# Designing a minibinder for the ClpS core domain

How can a small helical protein hold a surface that mixes acidic loops, hydrophobic side chains and histidines? It has to cover the greasy patches while finding partners for any polar groups it takes out of water. That is the problem posed by this target, an adaptor protein ClpS core domain-containing protein from Flavobacteriales.

Target sequence, which may be one domain of the protein: MEQEFDYIKDGKDYNKVSESKLILIDDDYNTFDHVVDCLVSLCDHNKIQAEQCALLTHHKGFCEILNGKSIDLELIKKDLLIYGLNVKVI

Starting minibinder, 94 residues: MRISLERLIEALIEVLFVVVLGERGRSVEEVIEEAMEVAAAELIRRYGVSEEVLREAERLRERIKALAREVLEEYRRSGIKDPEEFLRRRRARQ

Predicted starting complex, target first:
Amino acid sequence: MEQEFDYIKDGKDYNKVSESKLILIDDDYNTFDHVVDCLVSLCDHNKIQAEQCALLTHHKGFCEILNGKSIDLELIKKDLLIYGLNVKVI
Amino acid sequence: MRISLERLIEALIEVLFVVVLGERGRSVEEVIEEAMEVAAAELIRRYGVSEEVLREAERLRERIKALAREVLEEYRRSGIKDPEEFLRRRRARQ
Repeated sequence: MEQEFDYIKDGKDYNKVSESKLILIDDDYNTFDHVVDCLVSLCDHNKIQAEQCALLTHHKGFCEILNGKSIDLELIKKDLLIYGLNVKVI
Repeated sequence: MRISLERLIEALIEVLFVVVLGERGRSVEEVIEEAMEVAAAELIRRYGVSEEVLREAERLRERIKALAREVLEEYRRSGIKDPEEFLRRRRARQ
């Protein structure tokens, strides 16, 4: 049965391409809307995705906001740090 | 992060609405429970644990359910097919 999808055709399983995670960590100085704006503009989230991530970060203390190759995530992390967000690549 | 209770409820309802209509692979029950956990934790963070705070959390749960139903009915009446476009327009009216 062909349940594992056609996008494996380029030699990669897209569900297995993710090598690293970009994690947003809660803080007590950023406003919710500032965080949402950063996720939309710098992480390419739509508004609702950004709100969900920000809500989870507020509630749990952290949330995965992106995944991908570590080199790509490190570039995005630099931008997020400039805007005052607390982020890590793991 | 810093957030007013009013803004928190608004964000919770918007997320719940999109998940229910967008079928992001999560159940409505799961999203409601997460929203309630966030709201209850926020009340406890601000006011501490007490019977009064716990009753307020239960009242907030009922409000979240009621507002989600209200937003769904507005969406169905709107004629707008895209839920995110509907929410964008709804926010602009406020």

Structures and outcomes here are computed, not measured, with each change judged by how a model rates the predicted interface.

In the starting design, the binder's N-terminal loop lies against the target's D26 to F32 stretch and reaches target H58. Binder helix 1 runs past target F32, I48, E51, Q52 and L55, helix 2 faces target H58 and H59, and helix 4 approaches target N46 and K47. Each step makes substitutions in the baseline, the best design so far, and is compared with it. Substitutions always belong to the binder.

## The N-terminal loop and the helices near target I48

What happens with M1→Q and I3→Y in the N-terminal loop, together with L12→Y in helix 1?

Predicted binding is much weaker, and the starting design remains the baseline. There, M1 nestles among target F32, V35, A54, T57 and H58, I3 touches target F32 and H58, and L12 rests against target L55. The model cannot place the variant reliably, so its contacts are unknown. A polar amide and bulky phenol rings may suit these largely hydrophobic spots poorly, but their effects cannot be separated.

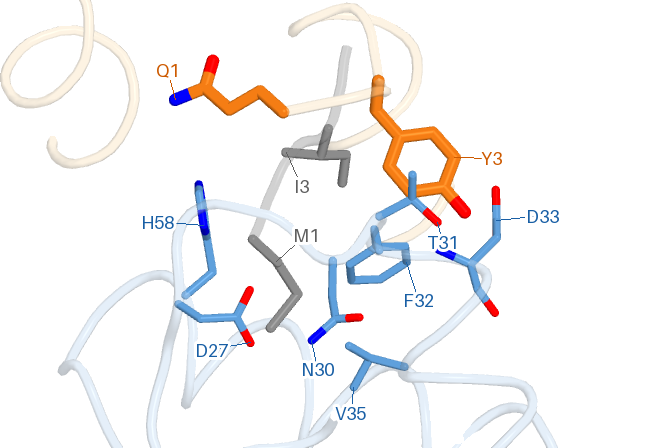
M1→Q and I3→Y are overlaid on the earlier pose near target D27, F32, V35 and H58, with old side chains gray, new ones orange and target residues blue. Each close-up shows one of several predicted models, with close polar atoms joined by dashes; a bond that most other predictions lack is treated as absent in the text.

How does the design respond to I9→V and E14→Y, both in helix 1?

It is more likely to bind, by the model, and both substitutions enter the baseline. Position 9 has no lasting target contact before or after. E14 sits near the like charge of target E51, whereas the neutral tyrosine grazes target I48, and binder R91 gains a salt bridge with target E51. This local rearrangement may help, though the step does not isolate it from I9→V.

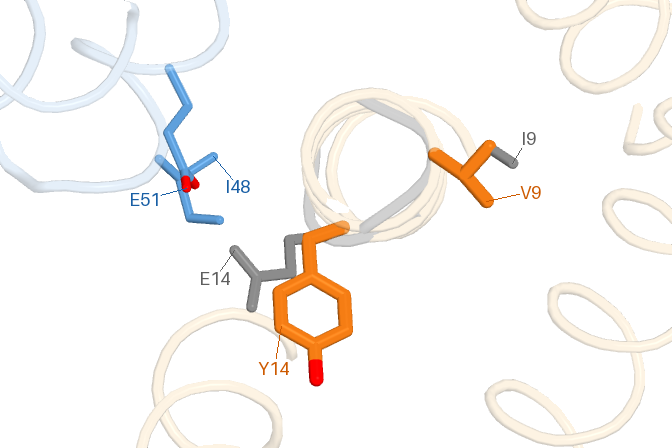
E14→Y and I9→V are shown with target I48 and E51.

What do V18→A in helix 1 and E84→I in helix 4 do?

They weaken predicted binding and are dropped. Alanine still meets target I48, as valine does. E84 lightly brushes target N46 and I48, while isoleucine brushes only I48. A smaller side chain at 18 probably covers less hydrophobic surface, but the contacts change too little to settle the cause.

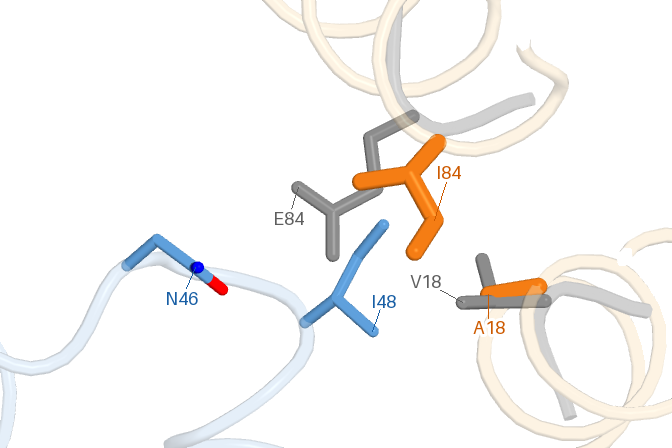
V18→A and E84→I appear beside target N46 and I48.

## Helix 2 and the target's histidines

What follows from V38→I and E42→A in helix 2?

By the model, this variant is far less likely to bind, so the baseline stands. Isoleucine leans on target H59, which valine only skims in this baseline. Alanine, however, cannot make the hydrogen bond from E42 to target H58, and the backbone of binder M1 also loses its bond to that histidine. These losses may outweigh the closer contact that binder Y14 gains with target K47, I48 and E51.

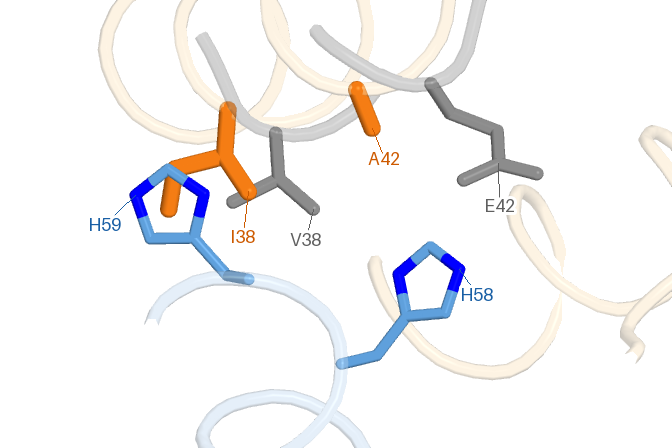
E42→A and V38→I are drawn with target H58 and H59.

How does V38→T fare alongside E84→D in helix 4?

Predicted binding is much weaker, and neither is kept. Locally both look useful: threonine hydrogen-bonds to target H59, and aspartate sits more snugly against target I48. Elsewhere, binder M1 loses its backbone bond to target H58, binder E42 stops resting against H58, and binder R45 loses its bond to the H58 backbone. A gain at one histidine seems not to repay disruption at its neighbor.

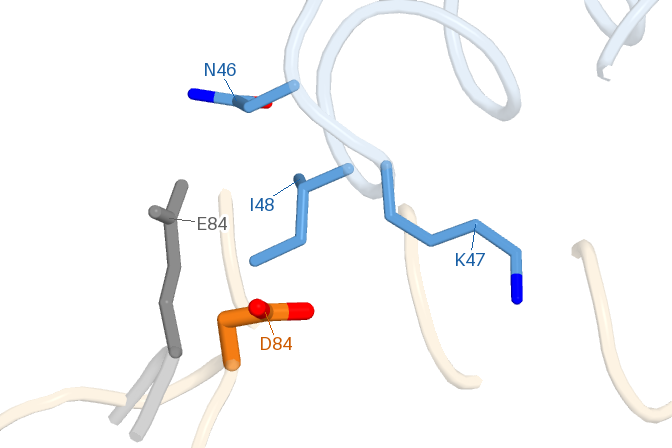
E84→D is shown near target N46, K47 and I48.

What if V38→Q is paired with R45→N, further along helix 2?

The pair leaves the design much less likely to bind, by the model, and is set aside. Glutamine makes fuller contact with target H59. R45 hydrogen-bonds to the side chain and backbone of target H58, but the shorter asparagine has no steady partner. Every replacement of V38 has come with a loss at target H58, which is a plausible common cause and leaves the preference at 38 unresolved.

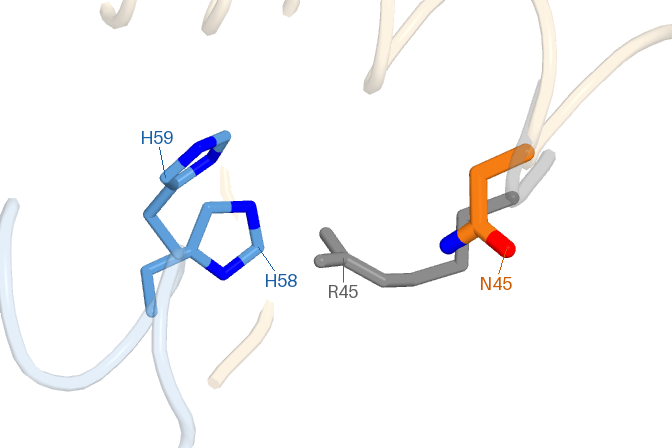
R45→N appears with target H58 and H59.

## Helix 1 along target E51, Q52 and L55

What is the effect of L8→M and L12→Y in helix 1?

Predicted binding weakens sharply, and both leucines stay. Position 8 still just reaches target L55, and tyrosine lies against it as L12 does. The differences are elsewhere: binder V15 loses contact with target L55, and binder R45 loses its hydrogen bonding to target H58. The larger ring may shift how the helices sit. Both variants containing L12→Y fare badly, although neither tests it alone.

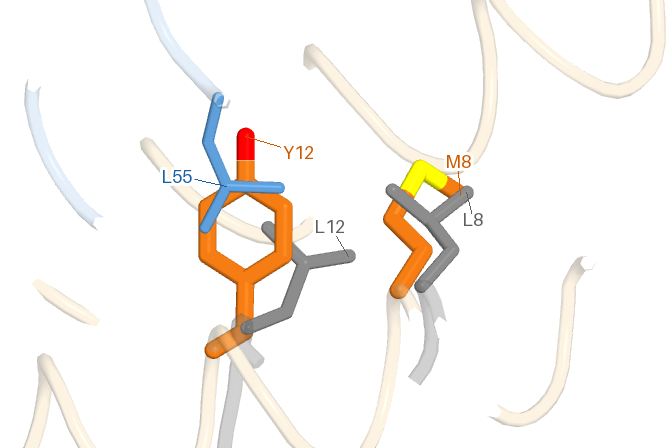
L12→Y and L8→M are drawn beside target L55.

Where do Y14→D and V19→T in helix 1, plus M36→K in helix 2, take the design?

Predicted binding is stronger, and this variant becomes the baseline. Where tyrosine only grazes target I48, aspartate fits against target I48 and E51. Threonine gives up valine's faint touch on target Q52, and position 36 stays off the interface. Aspartate brings a negative charge back near target E51, so simple charge avoidance cannot explain position 14. A closer fit may help, as may the added polarity at 19 and 36.

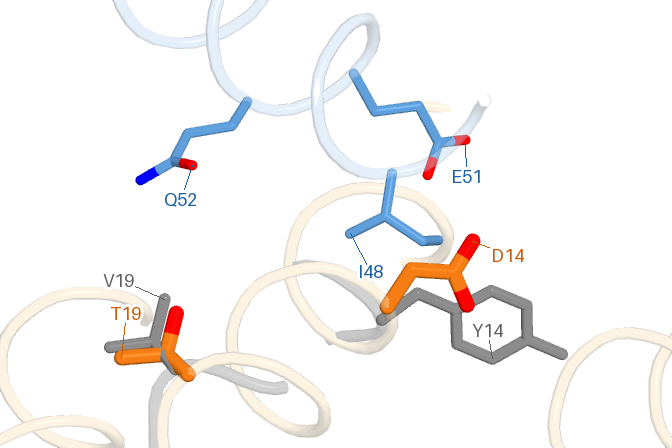
Y14→D and V19→T are shown with target I48, E51 and Q52.

What comes of V15→F in helix 1 with A68→V in helix 3?

The model finds the variant far less likely to bind, and it is discarded. V15 sits against target E51, Q52 and L55, but phenylalanine keeps only Q52, and binder D14 loses its close fit with target E51. Position 68 makes no steady contact in either form. The ring may be too large for the space valine fills, though an effect of A68→V within the binder remains possible.

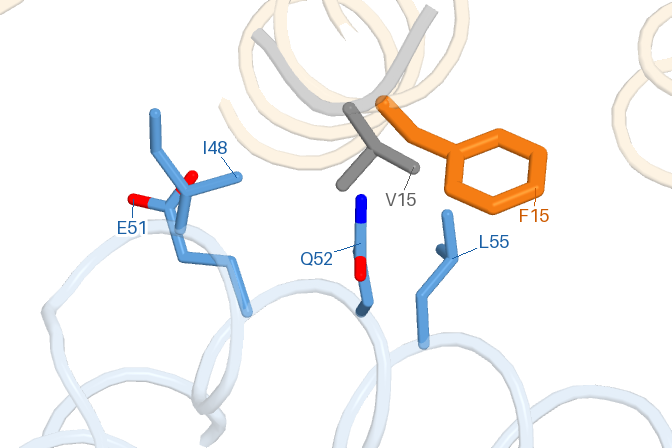
V15→F appears among target I48, E51, Q52 and L55.

## Around target F32

How do M1→I and R2→T at the N-terminus compare with the baseline?

They give weaker predicted binding and are not carried forward. The binder's backbone keeps its hydrogen bonds to target D26, D27, N30, F32 and H58. Isoleucine retains most of methionine's hydrophobic contacts but no longer lies against target H58. Threonine loses arginine's bond to the backbone of target Y29 and its contact with target T31. The short, branched replacements seem to lack the necessary reach.

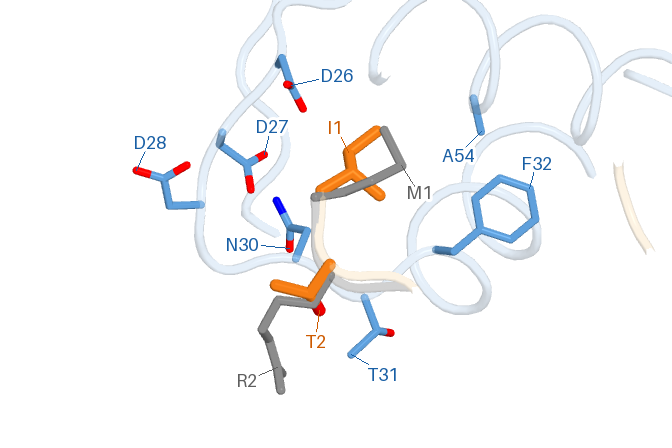
M1→I and R2→T are drawn with target D26, D27, N30, T31, F32 and A54.

What do R7→K and A11→R bring to helix 1?

This design is less likely to bind, by the model, so the baseline is unchanged. R7 lies against target F32 and forms salt bridges with target D33 and E51, while lysine keeps only the D33 bridge. R11 preserves alanine's contacts with target F32 and L55 and pairs with target E51, but binder D14 no longer fits against target I48 and E51. Supplying that salt bridge from another position apparently does not replace the original arrangement.

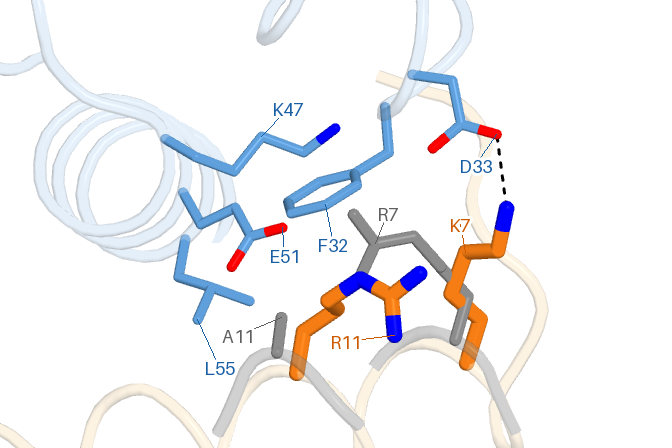
A11→R and R7→K are shown near target F32, D33, K47, E51 and L55.

What happens when the N-terminus takes M1→T and R2→Y?

Predicted binding is far weaker, and M1 and R2 remain. The binder's backbone bonds again survive, and threonine adds a hydrogen bond to target H58. Yet methionine's packing among target F32, V35, A54, T57 and H58 disappears, and tyrosine loses arginine's contacts with target Y29 and T31. The larger setback than with M1→I and R2→T suggests that filling this hydrophobic pocket matters, although position 2 also differs.

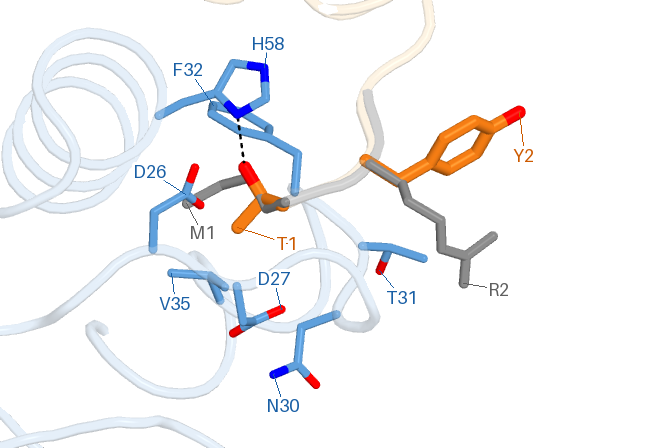
M1→T and R2→Y appear with target D26, D27, T31, F32, V35 and H58.

## Across the interface and behind it

How does the design fare with V9→G in helix 1 and G22→E in the following loop?

It becomes much less likely to bind, by the model, and neither substitution is retained. Neither position has steady target contact before or after, so contacts do not explain the result. Glycine tends to destabilize helices but allows unusual turns in loops, so either substitution could disturb the binder's own fold.

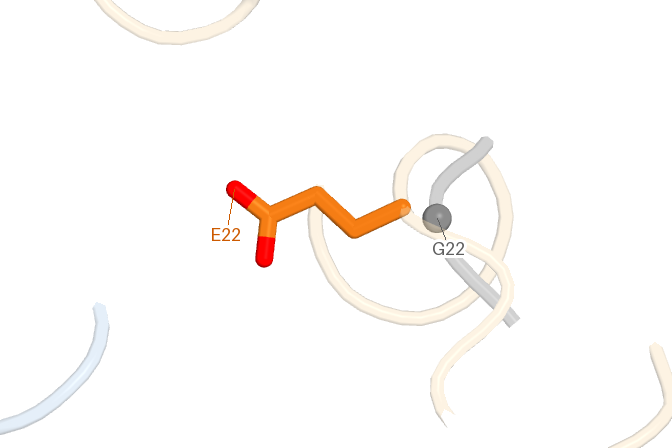
G22→E is shown with no target residue close enough to draw.

What results from I3→R in the N-terminal loop and E42→K in helix 2?

Much weaker predicted binding leaves the baseline in place. I3 normally touches target F32 and H58, and E42 hydrogen-bonds to the same histidine. The variant has no dependable modelled placement, so new contacts cannot be read. Losing a hydrophobic side chain and gathering positive charge near binder R45 are both plausible causes.

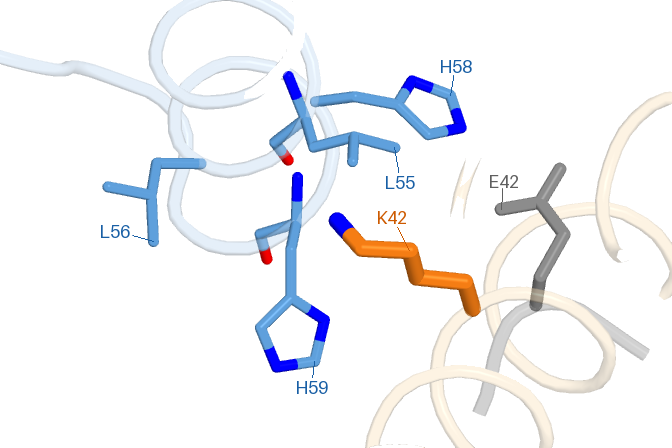
E42→K is overlaid on the earlier pose beside target L55, L56, H58 and H59.

What about I3→V in the same loop, with V18→F in helix 1?

By the model, binding is far less likely, and the pair is rejected. V3 still touches target F32 and H58, and F18 still meets target I48, so the partners alone offer no explanation. Valine may underfill its site, or phenylalanine may crowd its own. Staying hydrophobic does not guarantee the same fit.

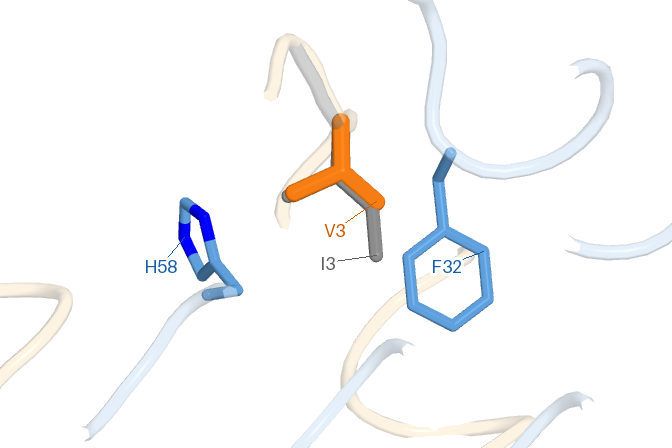
I3→V is drawn with target F32 and H58.

How do the neighboring helix 1 substitutions D14→H and V15→Y perform?

Predicted binding is weaker, so D14 and V15 stay. Histidine keeps contact with target I48 and replaces the like-charge pairing at target E51 with a hydrogen bond. Binder R7 is also no longer close to the positive target K47. Against these apparent gains, tyrosine touches target Q52 but loses E51 and L55, just as phenylalanine does. That repetition suggests position 15 suits a compact side chain.

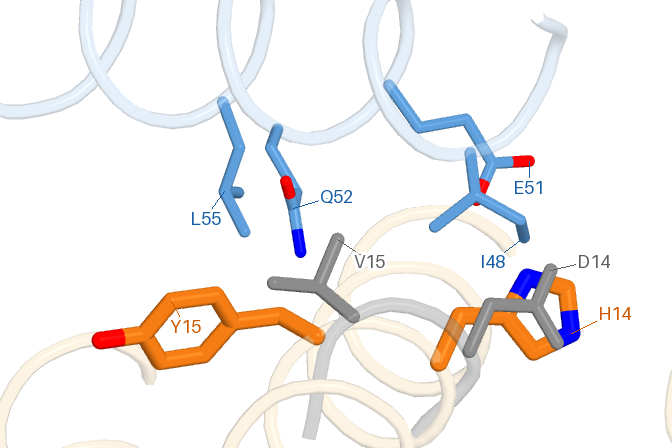
V15→Y and D14→H appear beside target I48, E51, Q52 and L55.

What do F17→V in helix 1 and I44→E in helix 2 change?

The design is more likely to bind, by the model, and both join the baseline. Neither position holds a steady target contact in either form, so the contacts leave the gain unexplained. Reducing hydrophobic bulk or adding a charge may alter how the binder's helices settle together.

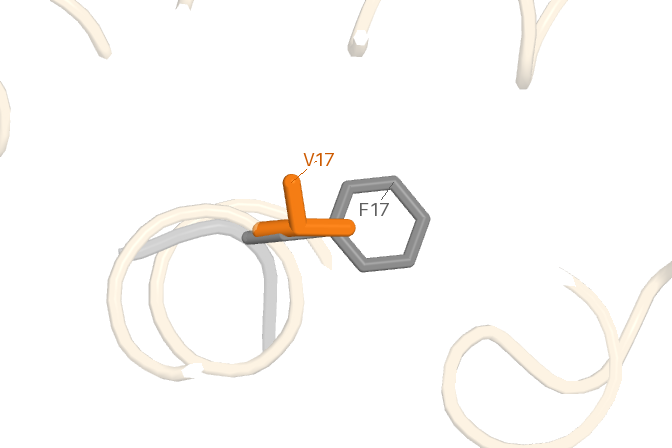
F17→V is shown without any target residue near enough to include.

## What this target wants from a binder

The best design overall carries I9→V, E14→D (by way of tyrosine), F17→V, V19→T, M36→K and I44→E. Its predicted binding is much stronger than that of the starting design, and the model is confident in its interface.

Final sequence: MRISLERLVEALIDVLVVTVLGERGRSVEEVIEEAKEVAAAELERRYGVSEEVLREAERLRERIKALAREVLEEYRRSGIKDPEEFLRRRRARQ

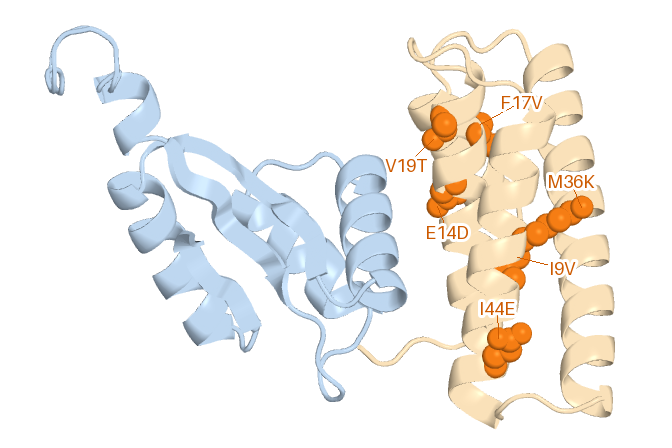
The whole final complex shows the target in pale blue, the binder in pale orange and the side chains that differ from the start as orange spheres.

Of the retained substitutions, only D14 steadily touches the target. The predictions thus favor preserving the central contacts while tuning the residues around them. Because every step combines substitutions, the preferences at single positions remain inferences.

At the N-terminus, the predictions favor a long hydrophobic M1 among target F32, V35, A54, T57 and H58, with its backbone bonded to target D26, D27 and H58. Binder R2 supplies the reach to target Y29 and T31, and I3 provides aliphatic cover for target F32 and H58.

Along helix 1, they favor R7 bridging target D33 and E51, followed by small or medium aliphatic side chains: A11 and L12 at target L55, V15 at target E51 and Q52, and V18 at target I48. The short D14 is accommodated despite the nearby like charge. On helix 2, they favor long polar side chains, E42 and R45, that hydrogen-bond to target H58.

The predictions disfavor variants with a polar residue at binder position 1, aromatic rings at 12, 15 or 18, or glycine added to helix 1 and removed from the following loop. They also disfavor gaining contact with target H59 at the expense of the hydrogen bonds around target H58.